A minibinder for holo-[acyl-carrier-protein] synthase

The binder covers a largely helical surface of holo-[acyl-carrier-protein] synthase from Actinomycetota, where phenylalanine, leucine and methionine side chains form a nonpolar patch alongside several arginines.

Target sequence: MIRGIGVDAVDIERFRTSLGRTPSMRGRLFTEQELADVAEQVDQVRSLAARFAAREAVMKAMGLGLGAFGFHEVWVSRSTSGAPLLHVTGRAAELAVDRGITSWHLSLTHTDLVAIAYVVAE

Starting binder, 68 residues: DEEEDLSEEAKEVIKYFAEEFKRRDERGEFEDEEDREEDMKFYIALAALIGNIDPDKAERYFKKLVNQ

All structures and effects here are computed predictions of the interface, not measurements. Every substitution is in the binder, and each variant is made from and compared with the best design so far, initially the starting binder.

1. Q: What happens on changing phenylalanine 17 to isoleucine in helix 1 and proline 55 to alanine in helix 3? A: The variant is predicted to bind more weakly. Ile17 still touches target Leu66, and Ala55 rests against target Arg21, which proline only grazed. Binder Asn52, however, loses its backbone hydrogen bond to target Arg14, a possible cost of either substitution.

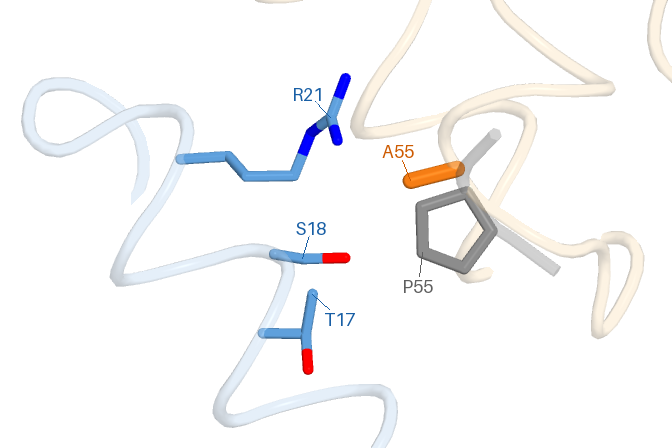
Proline 55 to alanine beside target Thr17, Ser18 and Arg21, with the old side chain gray, the new one orange and target residues blue. Here and below, any dashes link polar atoms that lie close in one sampled model; only those that persist from model to model count as bonds in the text.

2. Q: What about phenylalanine 42 to leucine and isoleucine 50 to methionine, both in helix 2? A: Predicted binding is about the same. Leu42 keeps target Met25 and Arg28 but loses Leu29, while Met50 adds target Phe71 to Phe52 and Leu66. Both remain nonpolar, and gains and losses may balance.

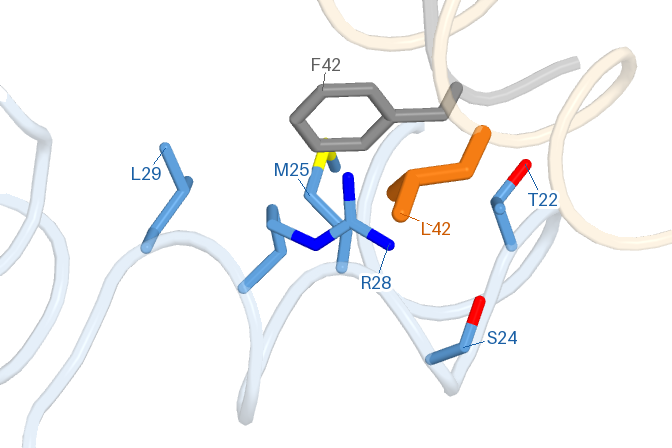
Phenylalanine 42 to leucine near target Met25, Arg28 and Leu29.

3. Q: How do leucine 49 to methionine in helix 2 and asparagine 52 to phenylalanine in the following loop fare? A: Weaker binding is predicted. Met49 retains leucine's contacts with target Phe15, Ser18, Met25 and Phe52. Binder Phe52 keeps the backbone bond to target Arg14 and adds contact with Val10 and Asp11, so the contacts do not explain the decline.

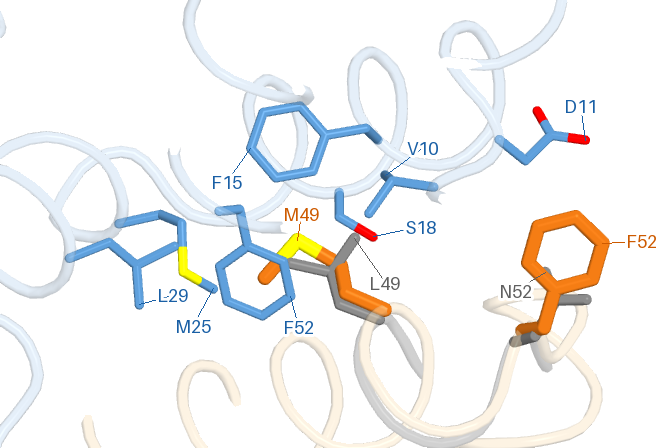
Leucine 49 to methionine and asparagine 52 to phenylalanine near target Val10, Asp11, Phe15 and Met25.

4. Q: What follows from lysine 41 to asparagine and leucine 46 to glutamate in helix 2? A: The pair is predicted to bind more weakly. Either residue at 41 only brushes target Thr22. Leu46 lay against target Phe52 and Phe71, whereas Glu46 keeps only Phe71, and neighboring nonpolar contacts also disappear. A charge is probably costly among these rings.

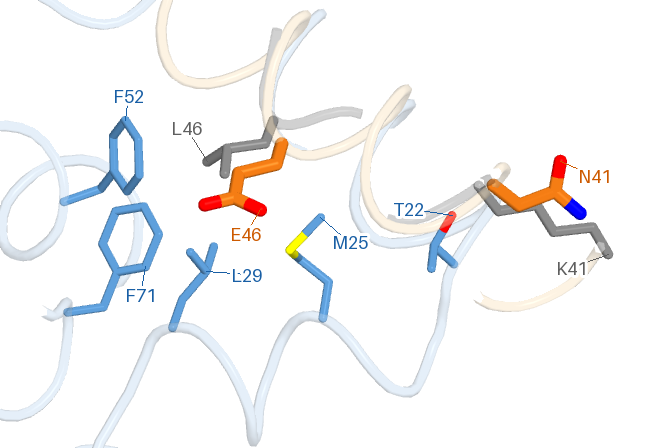
Leucine 46 to glutamate and lysine 41 to asparagine near target Thr22, Phe52 and Phe71.

5. Q: And alanine 45 to histidine with leucine 46 to histidine? A: Binding is expected to weaken. His45 trades target Met25 for contact with Arg21 and a hydrogen bond to Ser18. His46 adds target Leu29 to both phenylalanines. Contacts increase, but polar rings may suit this oily patch poorly.

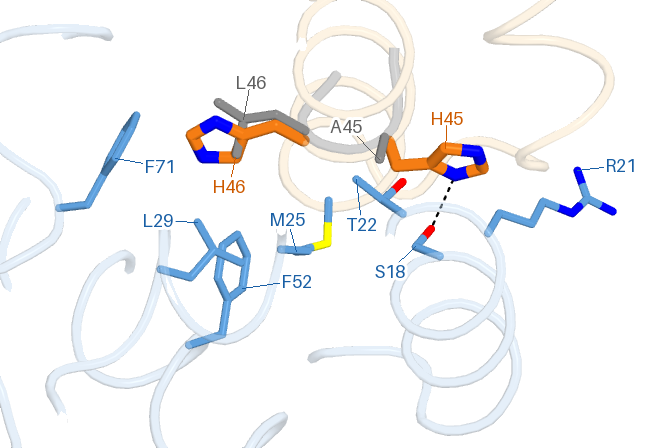
Histidine substitutions at 45 and 46 near target Ser18, Arg21, Phe52 and Phe71.

6. Q: What comes of leucine 49 to isoleucine with aspartate 54 to lysine, in the loop before helix 3? A: The prediction hardly moves. Isoleucine, as large and nonpolar as leucine, meets the same target residues. Position 54 only skims target Arg14, which may be why reversing its charge is tolerated.

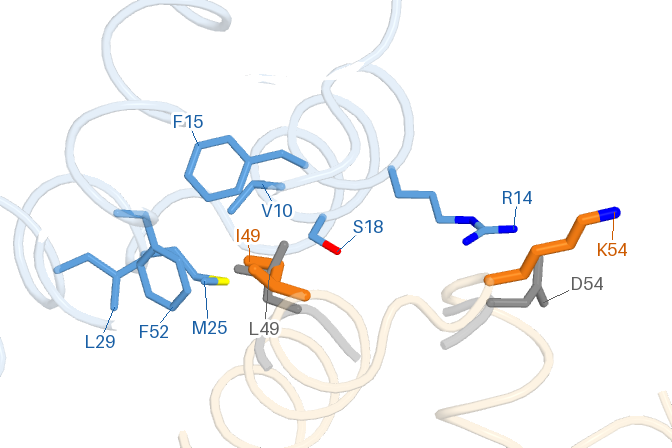
Leucine 49 to isoleucine and aspartate 54 to lysine near target Arg14, Phe15 and Phe52.

7. Q: How does the design respond to isoleucine 50 to arginine and aspartate 54 to glutamate? A: It is predicted to bind about as tightly. Arg50 keeps target Phe52 and Leu66, reaches Met59 and forms a salt bridge with Glu56, while Glu54 makes no lasting contact. The bridge may only repay the cost of partly burying a charge.

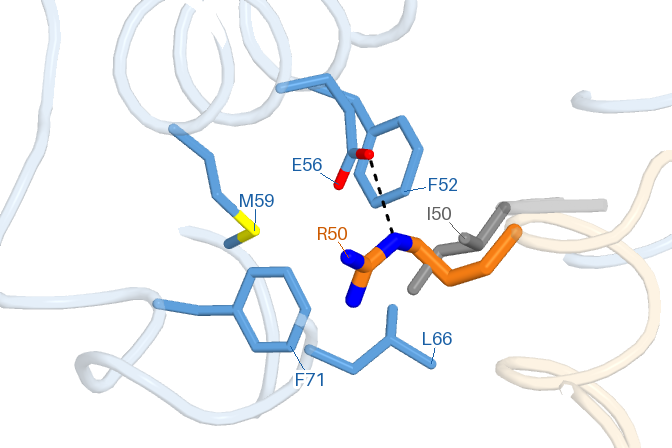
Isoleucine 50 to arginine near target Phe52, Glu56, Met59 and Leu66.

8. Q: What is the effect of tyrosine 16 to histidine in helix 1 with asparagine 52 to glycine? A: Predicted binding stays level. His16 still touches target Leu66 but loses tyrosine's hydrogen bond to its backbone, and Gly52 gives up the bond to target Arg14. Neither bond appears essential here, which casts doubt on the explanation for variant 1.

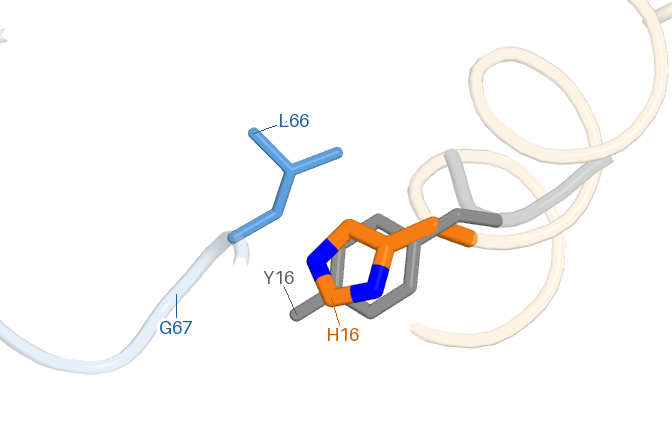
Tyrosine 16 to histidine beside target Leu66 and Gly67.

9. Q: What if lysine 41 to arginine accompanies leucine 46 to glutamate? A: This variant is predicted to bind more weakly. Arg41 has no stable target contact, and Glu46 again loses target Phe52. Glutamate, shared with variant 4, is the likelier cause.

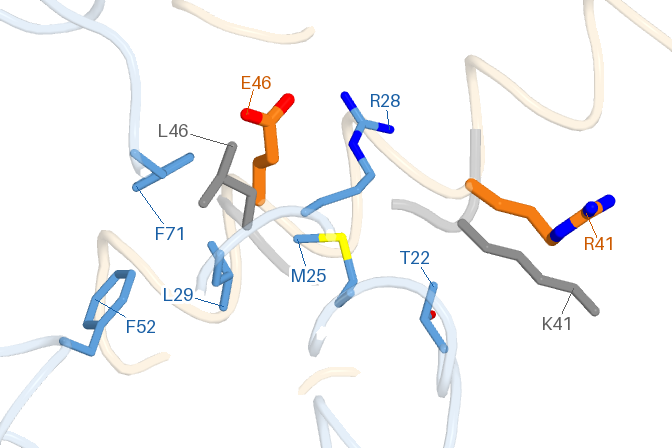
Leucine 46 to glutamate and lysine 41 to arginine near target Thr22, Phe52 and Phe71.

10. Q: How about lysine 41 to asparagine with proline 55 to leucine? A: The pair is predicted to bind more tightly, and becomes the best design so far. Asn41 still only grazes target Thr22. Leu55 settles against target Thr17 and Arg21, which proline scarcely reached, and binder Ile53 gains a backbone hydrogen bond to target Arg14. Leucine plausibly covers the nonpolar stem of Arg21, though its effect is not isolated.

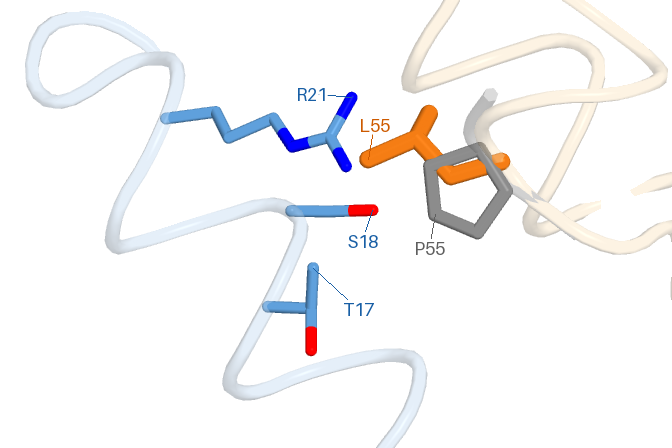
Proline 55 to leucine beside target Thr17, Ser18 and Arg21.

11. Q: What do phenylalanine 17 to tyrosine and asparagine 41 to lysine do? A: Little changes in predicted binding. Tyr17 loosens the contact with target Leu66, Lys41 remains peripheral, and binder Ile53 loses its new bond. Tolerance of lysine's return suggests that Leu55 mattered more in variant 10.

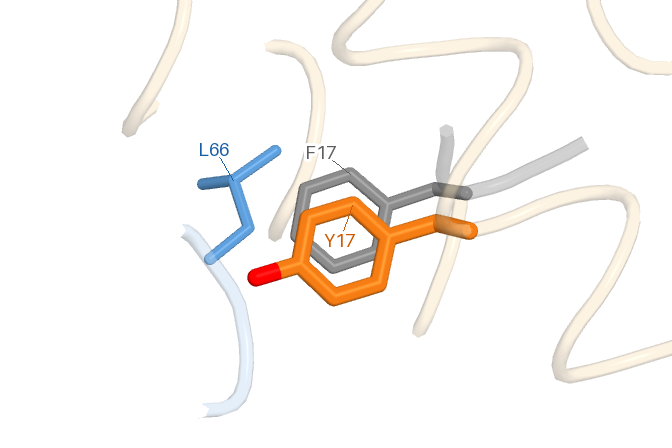
Phenylalanine 17 to tyrosine beside target Leu66.

12. Q: What results from aspartate 39 to asparagine in helix 2 with leucine 49 to isoleucine? A: Tighter binding is predicted, and both substitutions are carried forward. Asn39 replaces a salt bridge to target Arg28 with a hydrogen bond, Ile49 keeps target Phe15, Ser18 and Phe52, and binder Glu38 gains contact with target Ser24. Variant 6 contained Ile49 without benefit, hinting at Asn39, but the contacts offer no clear reason.

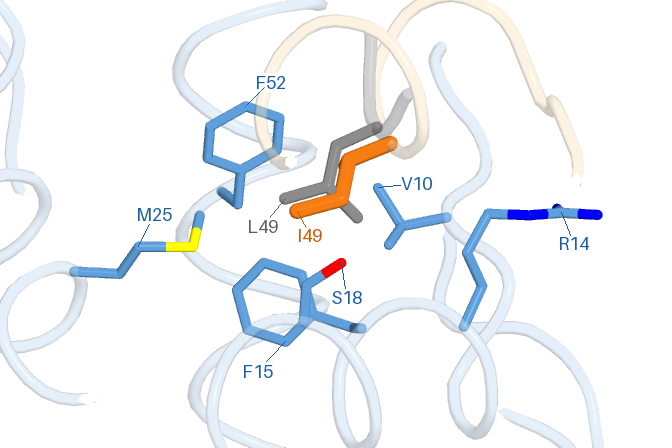
Leucine 49 to isoleucine near target Phe15, Ser18 and Phe52.

13. Q: What happens with leucine 6 to isoleucine, in the opening loop, and tyrosine 16 to phenylalanine? A: Binding is predicted to hold steady. Neither residue at 6 engages the target. Phe16 stays against target Leu66 without the hydroxyl's hydrogen bond, again suggesting that bond is dispensable.

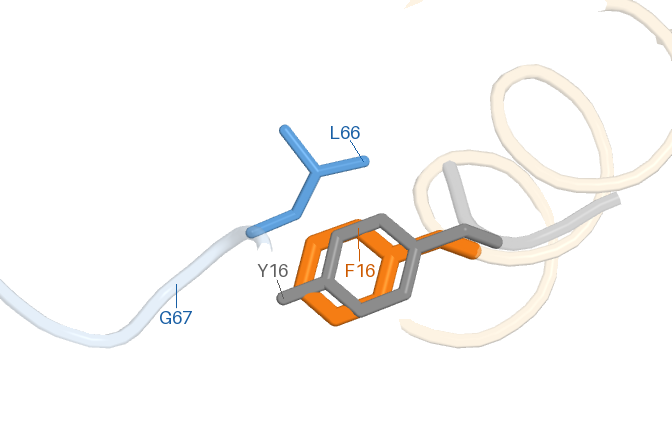
Tyrosine 16 to phenylalanine beside target Leu66 and Gly67.

14. Q: And tyrosine 16 to phenylalanine with isoleucine 50 to methionine? A: No clear difference in binding is predicted. Phe16 behaves as before, while the longer Met50 adds target Glu56 and Met59 to Phe52 and Leu66. Extra reach from position 50 again brings no evident gain.

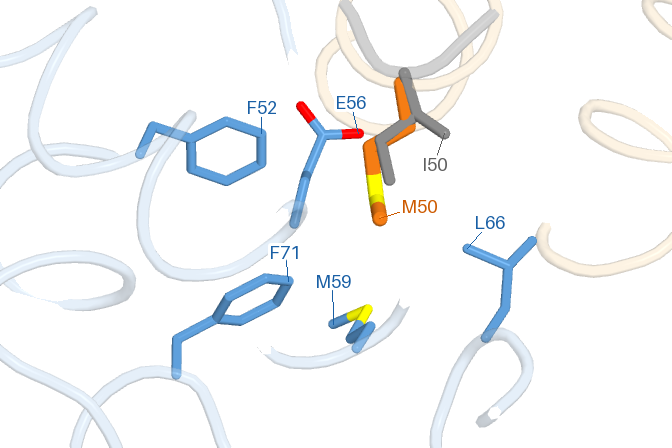
Isoleucine 50 to methionine near target Phe52, Glu56, Met59 and Leu66.

15. Q: How do tyrosine 16 to leucine and leucine 55 to tryptophan compare? A: They are predicted to weaken binding. Leu16 touches target Leu66 without the hydrogen bond, and Trp55 adds target Ser18 to Arg21. Histidine and phenylalanine were tolerated without that bond, so losing the ring at 16 or adding bulk at 55 is more suspect.

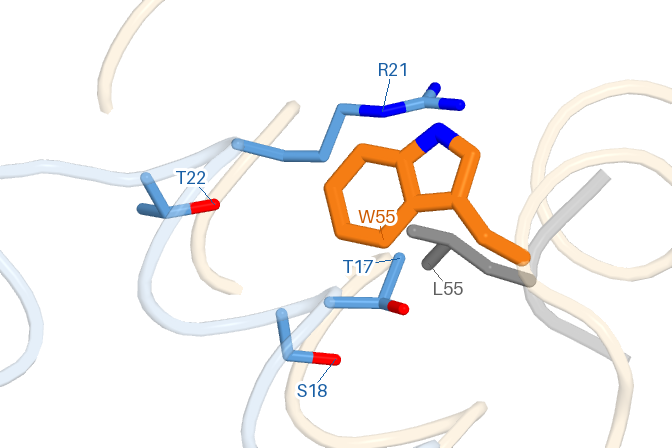
Leucine 55 to tryptophan near target Thr17, Ser18 and Arg21.

16. Q: What follows from glutamate 38 to alanine and phenylalanine 42 to asparagine in helix 2? A: The variant is predicted to bind far more weakly. Ala38 loses the hydrogen bond to target Ser24, and Asn42 leaves target Met25, Arg28 and Leu29 for Phe71. The whole binder shifts, pulling its Tyr16 off target Leu66. Phe42 was probably an anchor, although Glu38 may contribute too.

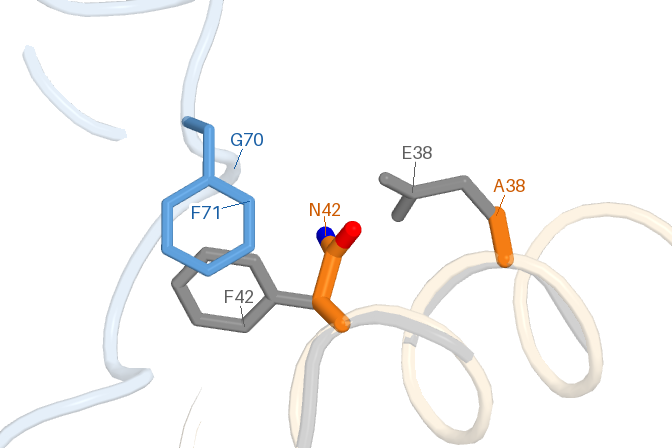
Phenylalanine 42 to asparagine and glutamate 38 to alanine with target Gly70 and Phe71, the old binder overlaid on the new pose.

17. Q: What about phenylalanine 42 to tyrosine with isoleucine 50 to alanine? A: Predicted binding weakens. Tyr42 keeps target Arg28 but loses Met25 and Leu29, while Ala50 keeps target Leu66 but loses Phe52. The added hydroxyl and the shortened side chain could each compromise the nonpolar core.

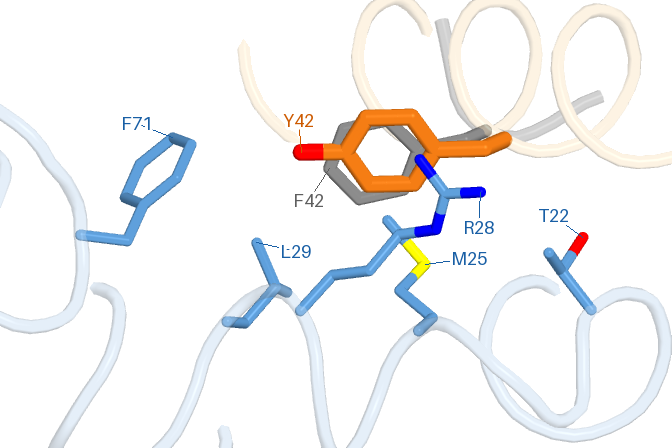
Phenylalanine 42 to tyrosine near target Met25, Arg28 and Leu29.

The best design overall is variant 12, carrying aspartate 39 to asparagine, lysine 41 to asparagine, leucine 49 to isoleucine and proline 55 to leucine. It is predicted, with a confidently modelled interface, to bind far more tightly than the starting binder.

Final sequence: DEEEDLSEEAKEVIKYFAEEFKRRDERGEFEDEEDREENMNFYIALAAIIGNIDLDKAERYFKKLVNQ

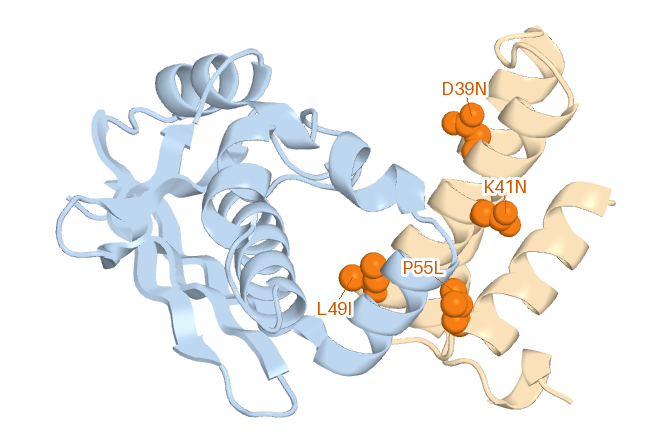
The final complex, with the target pale blue, the binder pale orange and side chains differing from the start as orange spheres.

Substitutions came in pairs, so single-position lessons are inferences. The predictions favor a nonpolar face on binder helix 2: phenylalanine or leucine at 42 against target Met25 and Leu29, leucine at 46 against target Phe52 and Phe71, and isoleucine or leucine at 49 against target Phe15. Position 50 accepts isoleucine, methionine or arginine. Around this core, they favor a ring at 16 beside target Leu66, leucine at 55 against target Arg21, and Glu38 and Asn39 hydrogen bonding to target Ser24 and Arg28. They disfavor polar side chains at 42 and 46, and possibly alanine at 50 and tryptophan at 55.